A single arginine stands among the many acidic side chains at this site on the addiction module antitoxin RelB from Leptospirillum ferriphilum, a mostly helical surface ending in a loop. The binder is an antibody Fv, numbered sequentially along each chain. All structures and binding effects described here are inferred by computation, not observed.

Target: MDSSSYEKMKAALEEIGTDLESETFVPEARWLKLERDIESQSASGGISPEESIDLRQLLDELRLEHDLRMNPGTLGS

Starting Fv: VH: EVQLVESGGGLIQPGGSLRLSCAASGLTLSIKNMSWVRQAPGKGLEWVSVLRFTGSARYAGSVKGRFTISRDNSKNTLYLQMNSLRAEDTAVYYCARLDLINGTLVWGQGTTVTVSS VL: DIQMTQSPSSLSASVGDRVTITCRASQSIYTLLNWYQQKPGKAPKLLIYAASNLQSGVPSRFSGSGSGTDFTLTISSLQPEDFATYYCQQFDVDGIFTFGPGTKVDIK

Folding the sequences together gives this model.
């Protein structure tokens, strides 16, 4: 029943990854919620520093992937 | 601190099967895109397969249908199951982690597969 | 599928020479291109990432430039340890990546 905070956020990132594979647009609100959740859990000790670094890196990679898929002609930003 | 250690290579006859392993430390495989790359003797580097953190897999045309990439998250280990091996599959096989932000690969040391009668 | 070419396929040069190697992609890859050095019997070593960023610990005589389809690796003053094969590498968003065919740099 009860999943760790790490596993919940990892599952949310996996769902985004799957959405991007099907070229589904991911609204800014979904990104911002994940950013806030990772920060909150890191600050409260709900995830370890190592877990926080991993989730943040994956989030940043997915944002870049989203931009490349949705705006393939756009350079650098 | 990231280490990727390949194993499972060896000498095998054509038509045989072999499973390569890549044990990872210093990173969590289940949230990374992981790849196999090979290099035949005296030849260039050739991408073989990728397993995305989502579980999606892709294969080079030369190995599609014969090779299967997988992972065991509890062992933090990546695998390459190679079936119906051919002489042209002879190569050093590298496990690699792709860092999408930088577009870079972190490499293991390689394991050698030799397919010959 | 992205196809990569490199030019030249091989070259001979003397210590101290300026060496330029080019890499071309079949379609725009923005700045998503890396350069690797490989010596016989060893895994490739990253030199340049994202077209122009020097990897930590790599000598400043190595530099990269380009964007879109045309990319250049430059060695400003070739040293004895730089005799190796150099590969460019691109990747796509699915985690598939493609290497150039390599450029062998030999002693003259």
């Amino acid at each position: 029943m009860d999943s760790s905070s790490y596993e919940k956020m990892k599952a949310a990132l996996e769902e985004i990854g799957t959405d991007l594979e099907s070229e589904t647009f991911v609204p800014e609100a979904r990104w911002l919620k994940l950013e806030r959740d990772i920060e909150s859990q890191s600050a409260s000790g709900g995830i370890s520093p190592e877990e926080s670094i991993d989730l943040r890196q994956l989030l940043d990679e997915l944002r870049l992937e989203h931009d490349l898929r949705m705006n393939p002609g756009t350079l650098g930003s | 601190e990231v280490q990727l250690v390949e194993s499972g290579g060896g000498l095998i006859q054509p038509g045989g099967s072999l499973r390569l392993s890549c044990a990872a430390s210093g990173l969590t495989l289940s949230i990374k895109n992981m790849s196999w790359v090979r290099q035949a003797p005296g030849k260039g580097l050739e991408w073989v397969s990728v397993l995305r953190f989502t579980g999606s897999a892709r294969y080079a045309g030369s190995v599609k249908g014969r090779f299967t990439i997988s992972r065991d998250n509890s062992k933090n280990t990546l695998y390459l199951q190679m079936n119906s091996l051919r002489a042209e599959d002879t190569a050093v096989y590298y496990c690699a982690r792709l860092d999408l932000i930088n577009g870079t690969l972190v490499w293991g040391q390689g394991t050698t597969v030799t397919v010959s009668s | 599928d992205i196809q990569m070419t490199q030019s030249p396929s091989s070259l001979s040069a003397s210590v101290g020479d300026r060496v330029t190697i080019t890499c071309r992609a079949s379609q725009s890859i923005y700045t998503l291109l890396n350069w690797y050095q490989q010596k016989p019997g060893k895994a490739p070593k990253l030199l340049i990432y994202a077209a122009s960023n020097l990897q930590s610990g790599v000598p400043s005589r190595f530099s990269g430039s380009g964007s879109g389809t045309d990319f250049t690796l430059t060695i400003s003053s070739l040293q004895p340890e730089d005799f190796a094969t150099y590969y460019c590498q691109q990747f796509d968003v699915d985690g598939i990546f493609t290497f150039g065919p390599g450029t062998k740099v030999d002693i003259k």

The first variant changes VH F to S at position 53, L to Y at 100 and I to E at 101. F53 packs against target E14, L58 and L62, L100 against E61, and I101 against D60 and E61. Predicted affinity is far lower, and no reliable pose emerges. Lost nonpolar packing and an added negative charge beside target acids are plausible causes, but cannot be separated.

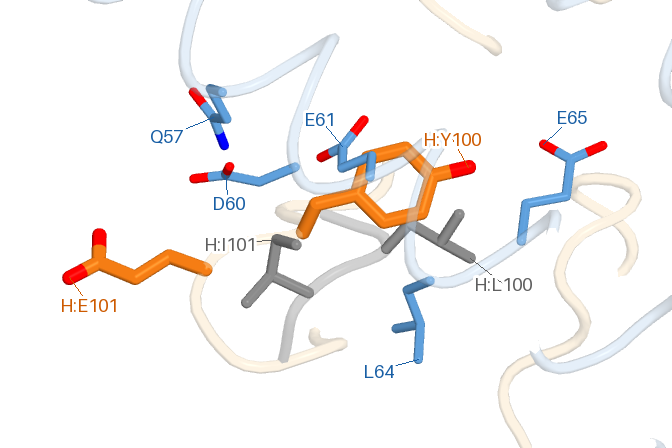
VH L to Y at 100 and I to E at 101, overlaid on the parent pose near target D60 and E61, with old side chains gray, new ones orange and target residues blue. Each close-up shows one of several predicted models, with close polar atoms joined by dashes; only those that persist from model to model count as bonds in the text.

VH R52, in CDR-H2, forms salt bridges with target E21 and E65 while lying near the like-charged R69. Changing R to K at position 52 gives much lower predicted affinity and an uncertain pose. Charge alone appears insufficient: lysine lacks the broad guanidinium group that can engage both carboxylates.

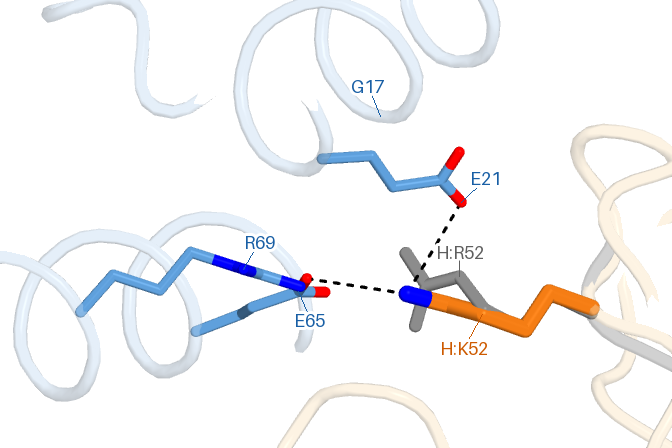
VH R to K at 52, with target E21, E65 and R69.

Another variant combines VH S to I at position 56 and L to E at 100 with VL D to N at 94. S56 grazes target E21, L100 rests on E61, and D94 pairs with R69. Predicted affinity is far lower, with no dependable placement. Losing a salt bridge and placing an acid beside E61 could both contribute.

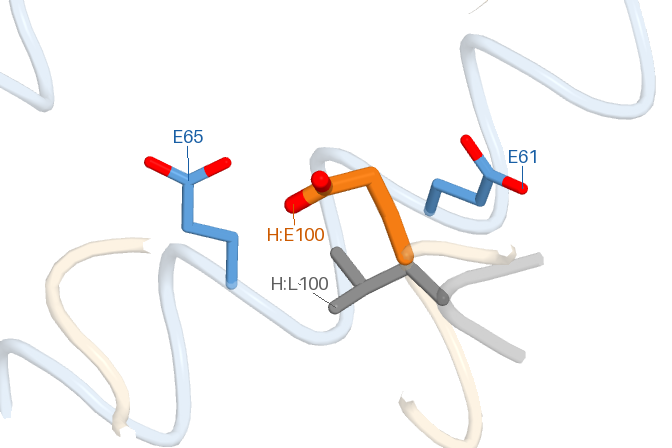
VH L to E at 100, overlaid on the parent pose near target E61 and E65.

VH F to L at position 53 replaces the ring lying against target E14, L58 and L62. The result is much lower predicted affinity and no settled pose. Leucine stays hydrophobic but may be too small to span this patch between helices.

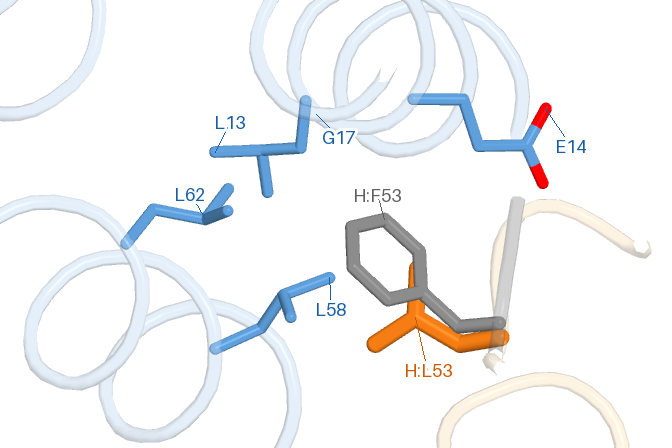
VH F to L at 53, overlaid on the parent pose near target E14, L58 and L62.

VH T to H at position 54 and D to Q at 99 accompany VL V to Y at 93. T54 packs against target G17 and hydrogen-bonds to E21, D99 lies near the like-charged E61, and V93 contacts E65, L68 and R69. Predicted affinity is far lower and the pose unreliable. Crowding at the two close-packed positions may outweigh any relief of repulsion.

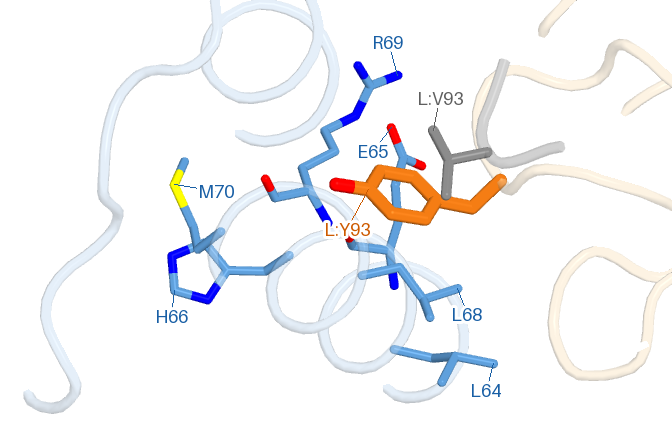
VL V to Y at 93, overlaid on the parent pose near target E65, L68 and R69.

In CDR-H3, VH L to F at position 100 alters a residue that packs against target E61. This variant also has much lower predicted affinity and no clear placement. A rigid ring may fit poorly here, though the contacts do not establish why.

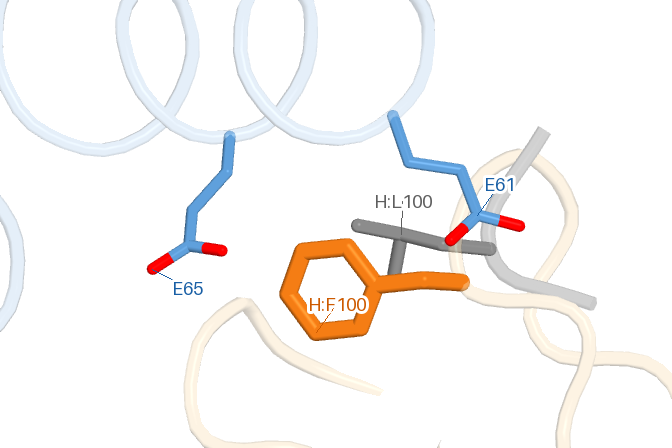
VH L to F at 100, overlaid on the parent pose near target E61 and E65.

VL V to Y at position 93 is next made alone, replacing the valine against target E65, L68 and R69. Predicted affinity is far lower, again without a credible pose. Tyrosine is probably too bulky against this helix, and could by itself account for the earlier triple variant containing it.

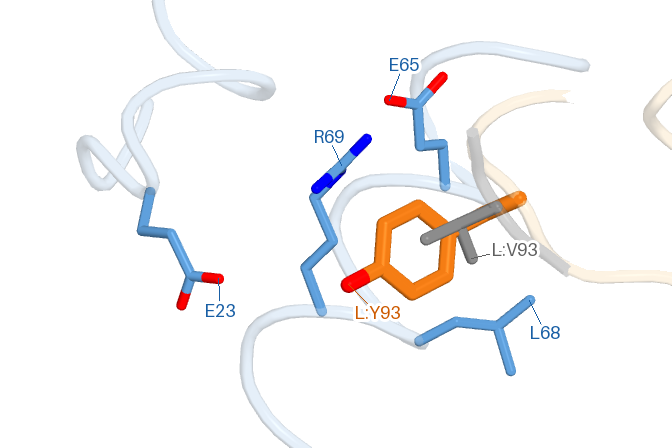
VL V to Y at 93, overlaid on the parent pose near target E65, L68 and R69.

VH R to L at position 52 puts a hydrocarbon in place of the bridge to target E21 and E65. Much lower predicted affinity follows, and the pose is unresolved. Leucine offers neither acid a partner, which likely costs more than avoiding R69 gains.

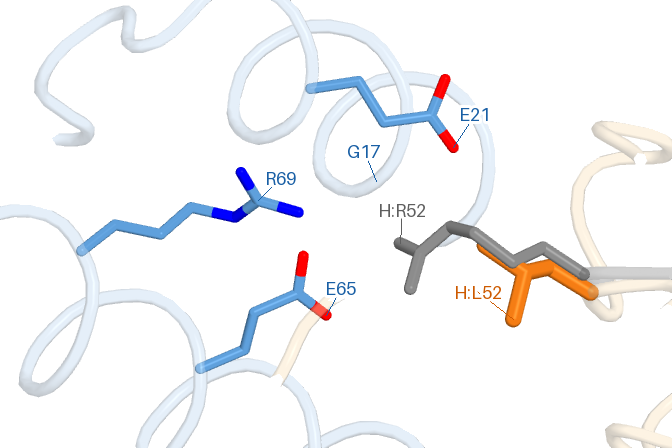
VH R to L at 52, overlaid on the parent pose near target E21, E65 and R69.

VH R to G at position 52 removes the side chain between target E21 and E65 altogether. Predicted affinity is far lower, with no trustworthy pose. Since glycine cannot crowd the site, missing salt bridges are a likely cause, perhaps alongside a looser loop.

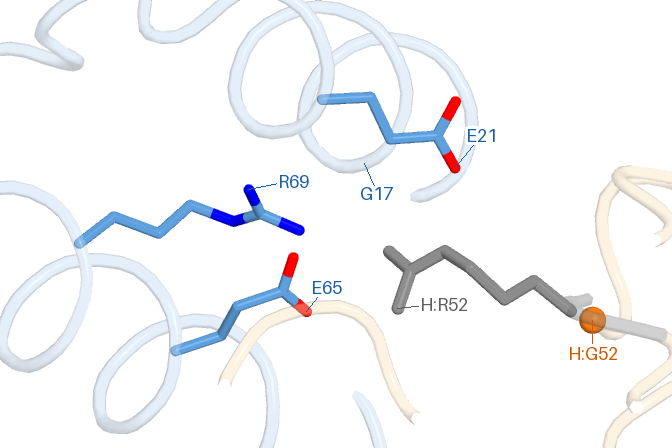
VH R to G at 52, overlaid on the parent pose near target E21, E65 and R69.

VL Y30 hydrogen-bonds to the backbone of target P72 and packs against P72, G73 and L75. With Y to F at position 30, predicted affinity is essentially unchanged. The ring keeps P72 and G73 but loses the hydrogen bond and L75, suggesting that the hydroxyl adds little. The change is not kept.

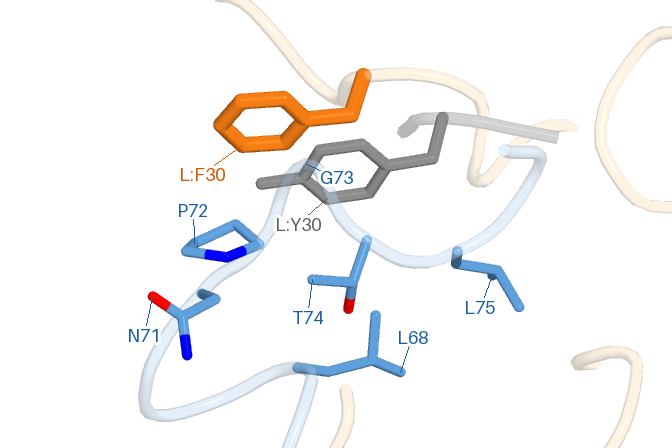
VL Y to F at 30, with target P72, G73 and L75.

That same VL change, Y to F at position 30 beside the target loop, is combined with VH F to W at 53 and L to Q at 98. F53 contacts target E14, L58 and L62, while L98 has no stable target contact. Predicted affinity is much lower and the placement doubtful. The VL change is neutral alone, so an oversized tryptophan or a disturbed CDR-H3 is the likelier cause.

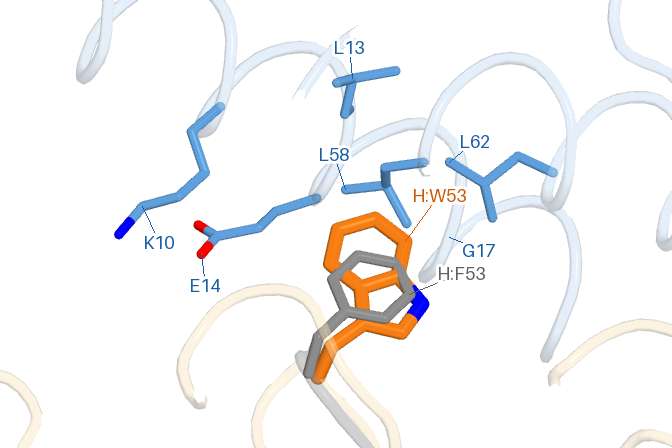
VH F to W at 53, with target E14, L58 and L62.

Still on the starting sequence, VH I to T at position 31 and I to V at 101 join VL Q to E at 55. I31 packs against target K10, D54 and L58, I101 touches D60 and E61, and Q55 makes no lasting contact. Predicted affinity is higher, and this variant becomes the parent sequence. T31 keeps the packing and adds a hydrogen bond to D54, V101 additionally reaches L64, and E55 stays clear of the target. VH K32 loses its hydrogen bond to target Q57. Threonine plausibly suits the partly polar surroundings, but no change can be credited individually.

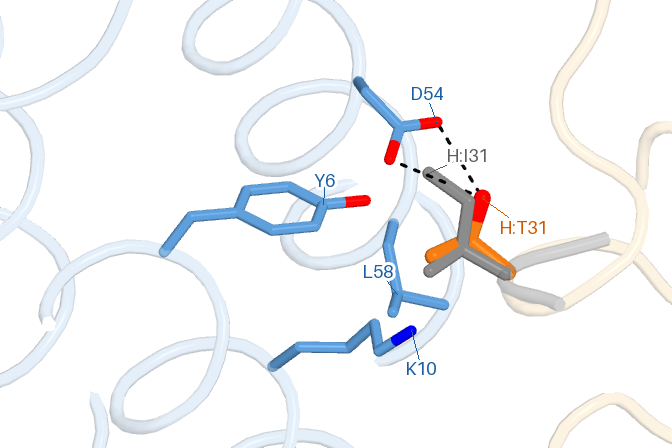
VH I to T at 31, with target K10, D54 and L58.

VL L to R at position 32 replaces a CDR-L1 residue that only brushes target L68. The variant has higher predicted affinity and is carried forward. R32 hydrogen-bonds to the backbone of target P72 and packs against L75, probably securing the loop with its long reach. Elsewhere, VH F53 gains target L13 and G17, and VL F91 gains L75. VH D99 no longer sits near target E61, while VH V101 loses D60 and E61, so a broader adjustment may contribute.

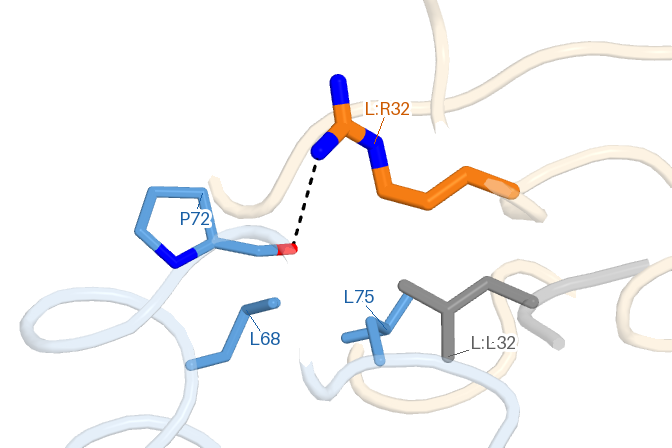
VL L to R at 32, with target L68, P72 and L75.

In this parent sequence, VH R to Y at position 52 replaces the arginine pairing with target E21 and E65. Predicted affinity is far lower, and no convincing pose is found. Like lysine, leucine and glycine, tyrosine presumably cannot reproduce the double salt bridge.

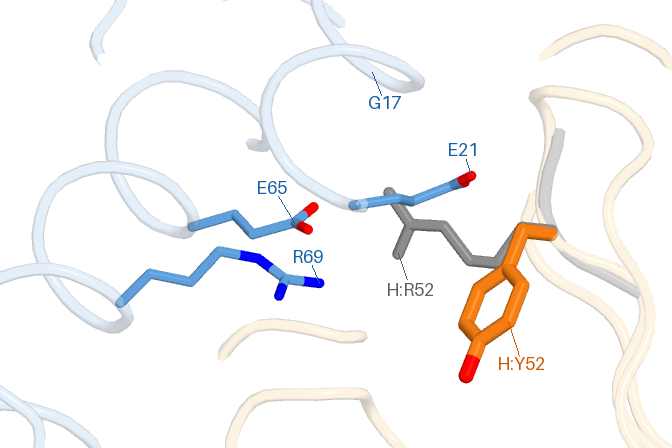
VH R to Y at 52, overlaid on the parent pose near target E21, E65 and R69.

VH T to N at position 28 changes a CDR-H1 residue that now only skims target Y6 and D54. Predicted affinity is higher, and the change is kept. N28 hydrogen-bonds to both, probably because its amide reaches further and can both donate and accept.

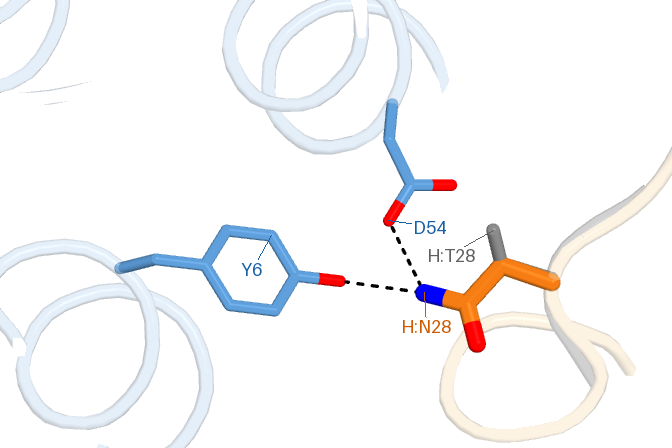
VH T to N at 28, with target Y6 and D54.

This variant is the best overall, with a confidently modelled interface and far higher predicted affinity than the start. It carries VH N28, T31 and V101, and VL R32 and E55.

Final Fv: VH: EVQLVESGGGLIQPGGSLRLSCAASGLNLSTKNMSWVRQAPGKGLEWVSVLRFTGSARYAGSVKGRFTISRDNSKNTLYLQMNSLRAEDTAVYYCARLDLVNGTLVWGQGTTVTVSS VL: DIQMTQSPSSLSASVGDRVTITCRASQSIYTRLNWYQQKPGKAPKLLIYAASNLESGVPSRFSGSGSGTDFTLTISSLQPEDFATYYCQQFDVDGIFTFGPGTKVDIK

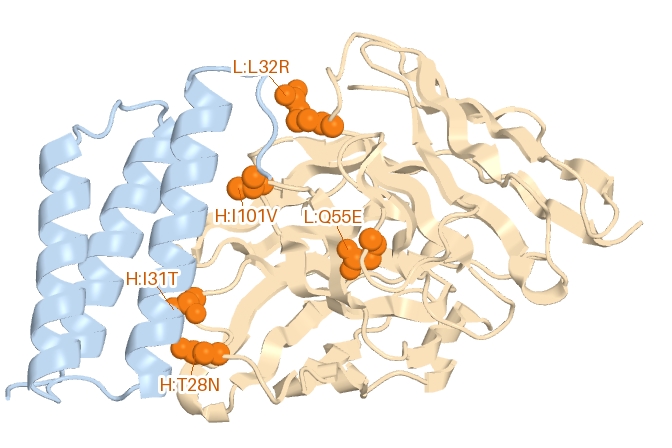
The final complex, with the target pale blue, the binder pale orange and side chains that differ from the start as orange spheres.

The predictions favor arginine at VH 52 between target E21 and E65, and phenylalanine at VH 53 across L13, E14, G17, L58 and L62. Around target Y6, K10 and D54, they favor small hydrogen-bonding residues at VH 28, 30 and 31, beside the salt bridge from VH K32. The target's P72 to L75 loop suits arginine at VL 32 and a ring at VL 30, with or without a hydroxyl. Target L68 and R69 suit a compact valine at VL 93. The best model also pairs VL D94 with target R69 and VH R97 with E61, though neither is tested alone. The predictions argue against replacing VH R52, resizing VH F53, or introducing aromatic bulk at VH 100 or VL 93. Added acids near target E61 are also suspect, on the weaker evidence of combined changes.